# A minibinder for a Microbacteriaceae HIRAN domain-containing protein

The binder covered a patch of loops and a short strand on a HIRAN domain-containing protein from Microbacteriaceae, where aliphatic and aromatic side chains lay beside a few charged ones. Every structure here was computed, and every effect reflects how a modelled interface was rated rather than a measurement.

Target sequence: MTTWLTEEFIAGVQHEPLAVTFGEHDLILRRSDARRNGTPGYGAELEVVEGDVVLGYITPYSEHEHGAVRADQFTVALPVLHRTLDGALGEIL

Starting binder: PTRYELEEDEDGNVILTAYTEKGIIILFVDRDPNPEYGYLLPYFEEEGVDMDEDELFEYRREAVLRVREYLLQ

Modelled complex:
Amino acid sequence: MTTWLTEEFIAGVQHEPLAVTFGEHDLILRRSDARRNGTPGYGAELEVVEGDVVLGYITPYSEHEHGAVRADQFTVALPVLHRTLDGALGEIL
Amino acid sequence: PTRYELEEDEDGNVILTAYTEKGIIILFVDRDPNPEYGYLLPYFEEEGVDMDEDELFEYRREAVLRVREYLLQ
């Protein structure tokens, strides 16, 4: 089943965190919040977390598009466009 | 064939222009990340584009990858 990165999907995850299995990874997707982490990436729409470690971010790109970027590249790399959750998670992991 | 031009202005902002047979796609990246959020902000513009949504997405994605590679070198 393909999960599309839509405004409805993003808003839903921002309201209530989502547990996702991707390959052998058990991940949590949740709202990115500047005060929660105190680190770069808090202005993104979602953060992708494994355990206590933020692996990457799903960002607003333009009006209706989303990007994905690894946490270790956040301040130096332009997020890559993705339309599906699996695409974005592949970019991050 | 598609031709890409990449320029950097005096402030360090990056402009990539893709000249395609079906229109022109321009990606502007502000070198200074938003101070609250900390990531680079891309802006797209299009001139005379006659592409469906899937084809346009692939060109935008290719433009992003080219600018990203430039910034990481």
């Amino acid at each position: 089943m393909t999960t599309w990165l839509t405004e409805e999907f993003i808003a839903g995850v921002q309201h209530e965190p989502l547990a996702v299995t991707f390959g052998e990874h058990d991940l949590i997707l949740r709202r990115s919040d500047a005060r929660r982490n105190g680190t770069p990436g808090y202005g993104a729409e979602l953060e992708v977390v494994e355990g206590d470690v933020v692996l990457g971010y799903i960002t607003p790109y333009s009006e209706h598009e989303h990007g994905a970027v690894r946490a270790d590249q956040f301040t130096v790399a332009l997020p890559v466009l993705h339309r599906t959750l699996d695409g974005a998670l592949g970019e991050i992991l | 064939p598609t031709r890409y031009e990449l320029e950097e202005d005096e402030d360090g902002n990056v402009i990539l222009t893709a000249y395609t047979e079906k229109g022109i796609i321009i990606l502007f990246v502000d070198r200074d990340p938003n101070p609250e959020y900390g990531y680079l902000l891309p802006y797209f513009e299009e001139e005379g584009v006659d592409m469906d949504e899937d084809e346009l997405f692939e060109y935008r994605r290719e433009a992003v990858l080219r600018v990203r590679e430039y910034l990481l070198q």

The binder's helix lay across target L78, V80 and L81, while one of its loops reached target Y61 and A77. Below, target residues are always identified as such, and all others belong to the binder. Each variant was made from the incumbent, the best design up to that point.

## The helix and the neighbouring loop

The predicted effect of F57M/E58P on target engagement was a large reduction. F57 had rested against target L81, H82 and R83, while E58 only grazed target R83, and the variant could not be placed reliably. Either the lost ring or a proline disturbing the helix could have been responsible.

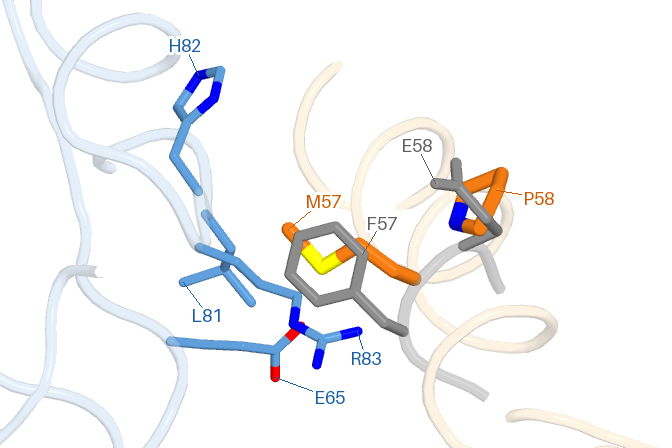
F57M/E58P, with old side chains in gray, new ones in orange and target E65, L81, H82 and R83 in blue. Here and below, any dashes link polar atoms that lie close in one sampled model; the text counts only contacts that most of the models share.

With R68A present, the binder's modelled hold loosened sharply. This helix arginine had hydrogen-bonded to target Q73 and leaned on target V80. No dependable pose remained, plausibly because alanine could supply neither the reach nor the polar tip.

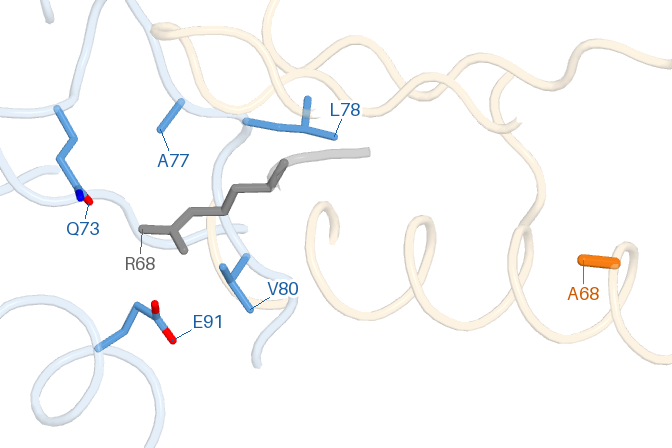
R68A overlaid on the incumbent's pose, near target Q73, L78 and V80.

Introduced into the incumbent, R60V produced a loss in predicted binding. R60 had formed a salt bridge from the helix to target E65. The variant's placement was uncertain, but a short, neutral valine could not have kept that charge pair.

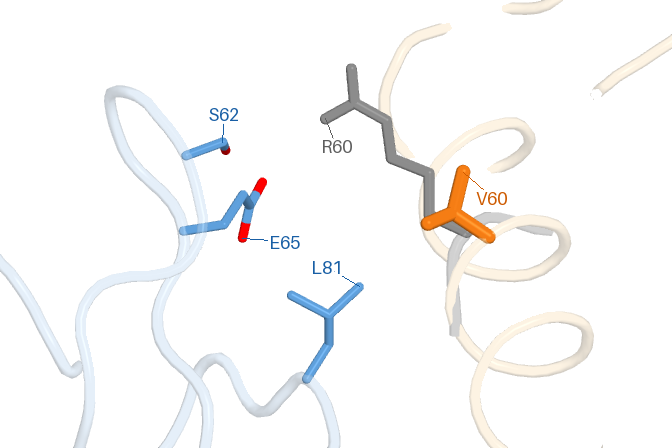
R60V beside target S62, E65 and L81.

In terms of computed binding, P42F was a long step backward. The loop proline had sat against target Y61 and L78. No convincing complex emerged, perhaps because phenylalanine crowded that spot or the loop needed proline's rigidity.

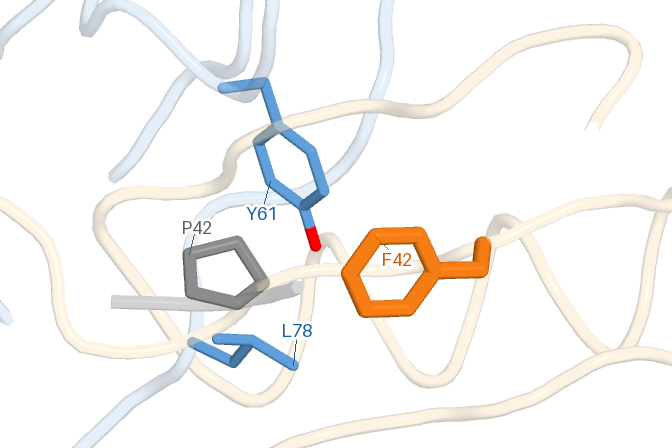
P42F overlaid on the incumbent's pose, near target Y61 and L78.

Variant D54L/R61H had far lower expected affinity than the incumbent. On the helix, D54 had paired with the charge of target R83, and R61 had lain along target L81. With both replaced and no trustworthy pose, their contributions could not be separated.

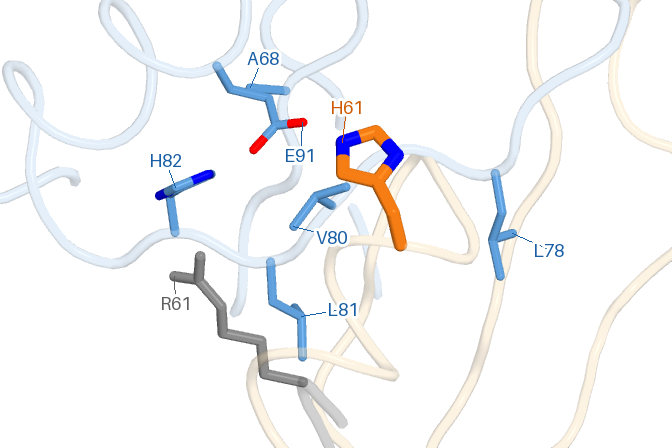
R61H from D54L/R61H, overlaid on the incumbent's pose near target V80, L81 and H82.

Predicted affinity for F57L was compromised, and its position on the target was unresolved. Leucine kept this helix site hydrophobic, which suggested that target L81, H82 and R83 preferred the broad, flat face of phenylalanine.

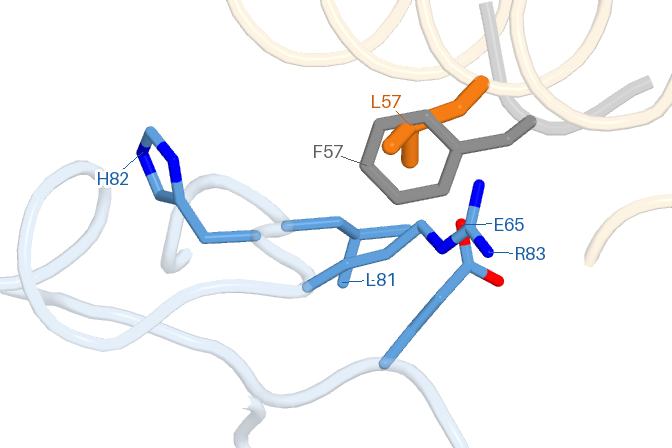
F57L beside target E65, L81, H82 and R83.

The effect of F57I on modelled engagement was a reduction, again without a reliable pose. A second branched aliphatic side chain had failed to replace the ring against target L81, H82 and R83, strengthening the inference that shape mattered.

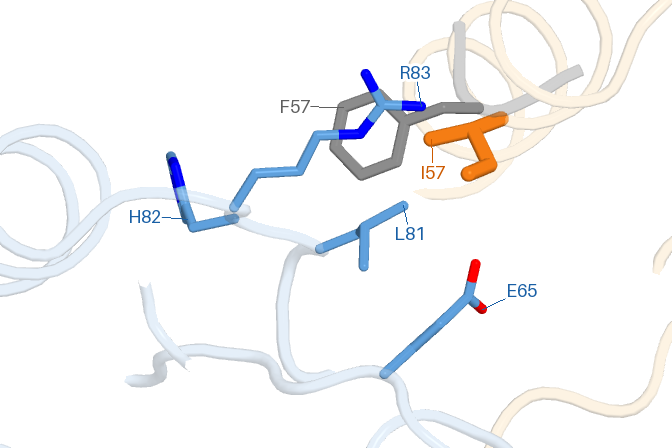
F57I beside target E65, L81, H82 and R83.

Once R68M was present, the binder's predicted grip weakened greatly, and no settled arrangement emerged. Methionine offered much of arginine's length for target V80, but lacked its charge and could not donate a hydrogen bond to target Q73. Length alone seemed insufficient.

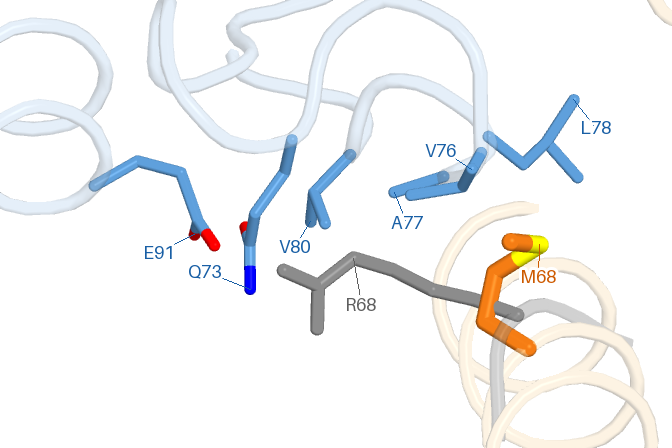
R68M overlaid on the incumbent's pose, near target Q73, L78 and V80.

Added to the incumbent, V64R/L72R brought a loss in computed binding. V64 had nestled among target Y61, L78 and L81, while L72, further along the helix, touched target A77. Long, charged side chains probably suited these nonpolar contacts poorly, though the pose was uncertain and neither mutation was tested alone.

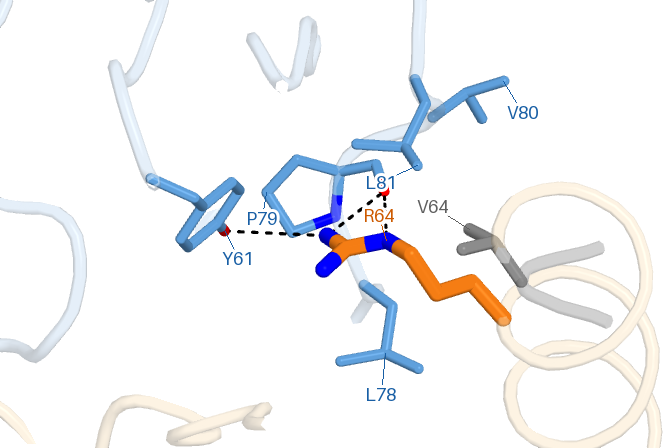
V64R from V64R/L72R, beside target Y61, L78 and L81.

For predicted binding, P42A was a step backward, leaving no dependable pose. Alanine was unlikely to crowd target Y61 and L78, so the loop apparently missed the contact or backbone constraint of proline's ring.

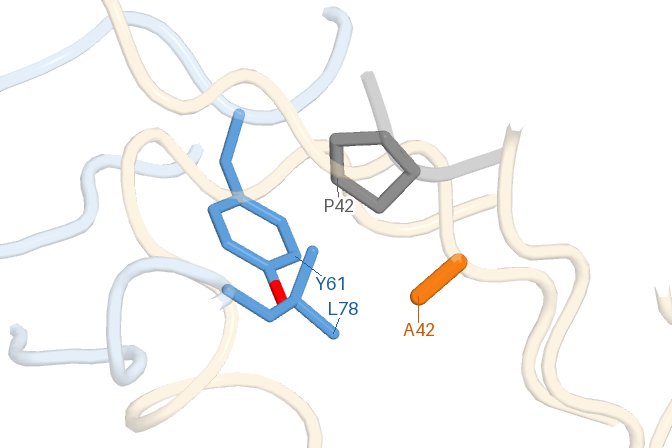
P42A overlaid on the incumbent's pose, near target Y61 and L78.

Variant V64Y showed much lower modelled affinity than the incumbent and could not be positioned with confidence. Like arginine, tyrosine may have been too large for the space valine occupied between target Y61, L78 and L81.

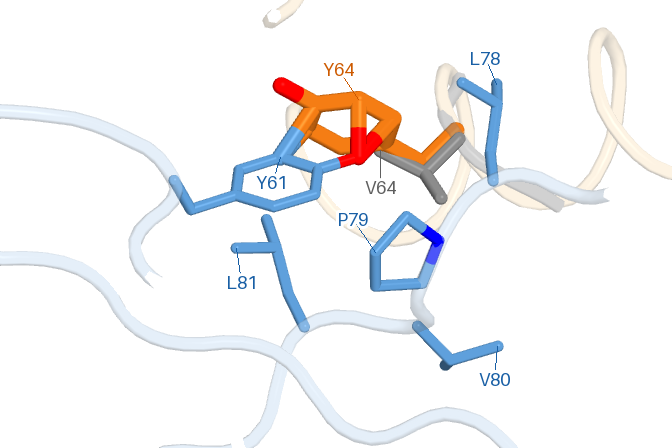
V64Y beside target Y61, L78 and L81.

Expected affinity for P42I was severely compromised, with no clear placement. Against target Y61 and L78, both larger replacements had fared worse than alanine, suggesting a penalty for bulk on top of losing proline. The starting design remained the incumbent.

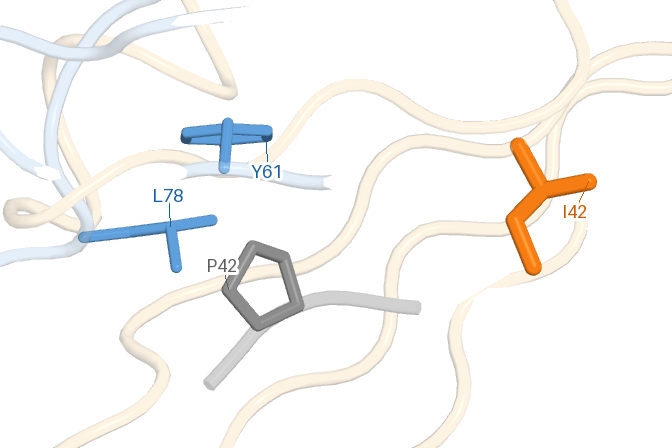
P42I overlaid on the incumbent's pose, near target Y61 and L78.

## Loop positions along the rim

The computed effect of D30K on target engagement was an improvement, and the mutation was carried forward. Neither side chain at this loop position touched the target steadily, but the pose shifted. Y37 gained contact with target N37 and L41 with target Y42, while binder G38 formed a backbone-to-backbone hydrogen bond with target T75. Y39 left target T59 and F74, and L40 left target L78. The charge reversal presumably acted indirectly, by a route these contacts did not reveal.

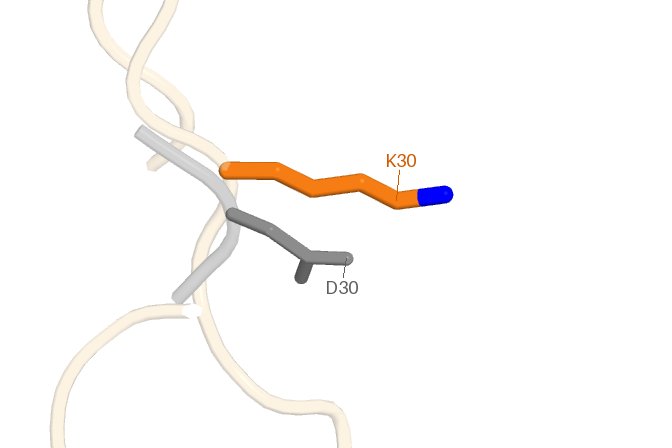
D30K, with no target residue near enough to draw.

With L41P present, the binder's predicted hold tightened, and the mutation joined D30K in the incumbent. Leucine had touched target Y42 and Y61, whereas proline kept only the latter. R31 gained a hydrogen bond to the backbone of target T75, and Y39 and L72 settled against target A77. The recent Y37 and G38 contacts disappeared, as did that of V64 with target Y61. Proline may have stiffened the loop in a shape that favored this exchange.

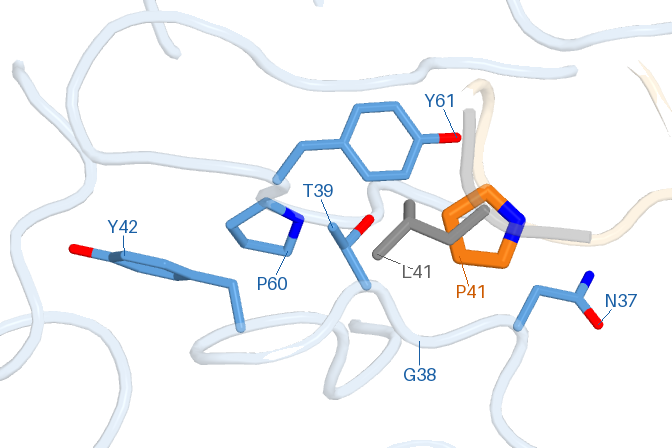
L41P beside target N37, G38, Y42 and Y61.

## The helix face

Introduced into the new incumbent, R60E produced a loss in modelled binding. The salt bridge to target E65 gave way to two neighbouring negative charges. The pose shifted, with R31 leaving target T75 and Y39 leaving target A77 and L78, although P41 reached target Y42 and V64 regained target Y61. Together with R60V, this argued for a positive charge here.

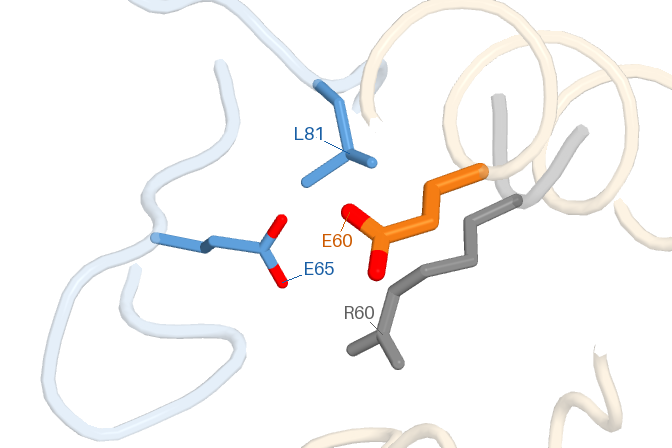
R60E beside target E65 and L81.

In terms of predicted binding, R68L was a major step backward. In this incumbent, arginine hydrogen-bonded to target Q73 and the backbone of target L78, while lying against target L78 and V80. Leucine retained only the nonpolar contact with target L78. R31 also lost target T75, and Y39 and L72 lost target A77, suggesting that the arginine helped seat the wider interface.

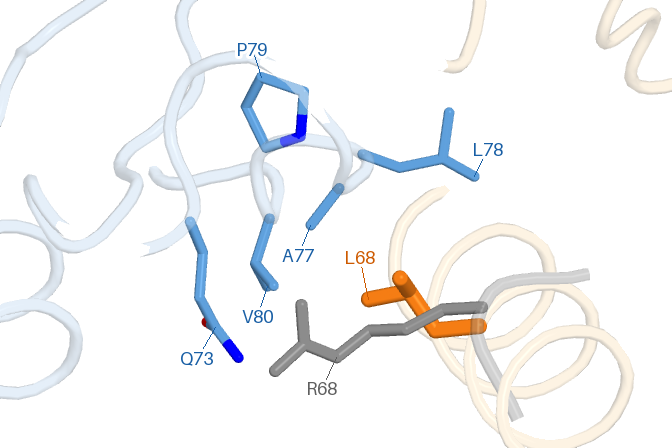
R68L beside target Q73, L78 and V80.

Variant E36L/R68E had far lower computed affinity than the incumbent. Loop position 36 only brushed the target before and after. E68 kept the packing and backbone hydrogen bond with target L78 but lost target Q73 and V80. Elsewhere, P42 gained contacts with target Y61 and P79, and E53 paired with target R83, while R31, Y39 and P41 lost target T75, A77 and Y61 respectively. The earlier single mutations made R68E the likelier cause, though it was not isolated.

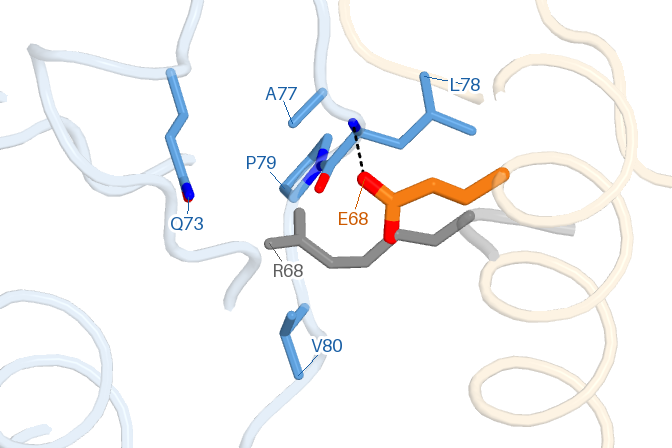
R68E from E36L/R68E, beside target Q73, L78 and V80.

Predicted affinity for F57L, now in the D30K/L41P background, was badly compromised. The phenylalanine had spanned target E65, L81, H82 and R83, and leucine again gave no reliable pose. The loop mutations had apparently not relieved the need for the ring.

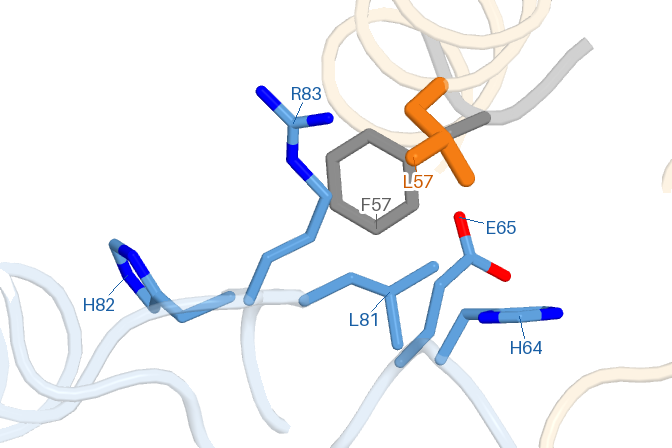
F57L beside target H64, E65, L81, H82 and R83.

## The loop edge and adjoining strand

The modelled effect of L40K/E47L on target engagement was an improvement, and both mutations were kept. In the loop, L40 had only skimmed target N37, and lysine made no persistent contact. Strand position 47 had no steady target partner in either form. The contacts did not explain the gain, and neither mutation could be credited alone.

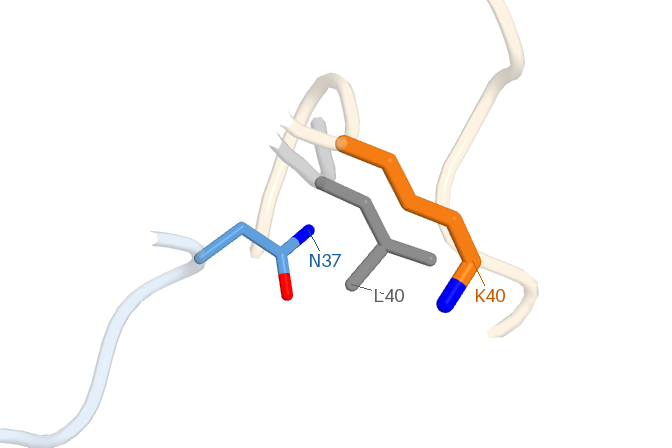
L40K from L40K/E47L, beside target N37.

## The interface as a whole

The best design carried D30K/L40K/L41P/E47L. It had a confidently modelled interface and was predicted to bind far better than the starting design.

Final binder: PTRYELEEDEDGNVILTAYTEKGIIILFVKRDPNPEYGYKPPYFEELGVDMDEDELFEYRREAVLRVREYLLQ

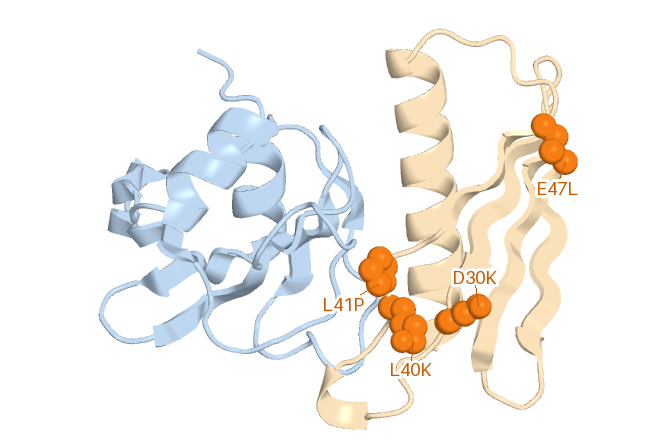
The final complex, with the target pale blue, the binder pale orange and side chains changed from the start as orange spheres.

The predictions favored a helix presenting an aromatic ring at position 57 to target L81, H82 and R83, a positive charge at 60 opposite target E65, and a compact hydrophobic residue at 64 against target L78 and L81. They favored arginine at 68, which in the final model lay on target L78 and V80 and hydrogen-bonded to the former's backbone. D54, R61 and L72 also contacted the target, but were mutated only in pairs, leaving their individual importance open.

In the loop, the predictions preferred prolines at 41 and 42 against target Y61. They disfavored aliphatic replacements for F57 or R68, valine or glutamate at 60, and added bulk at 42 or 64. The predicted gains came from L41P and from changes with little direct target contact, D30K and the L40K/E47L pair, all of which left the helix sequence intact.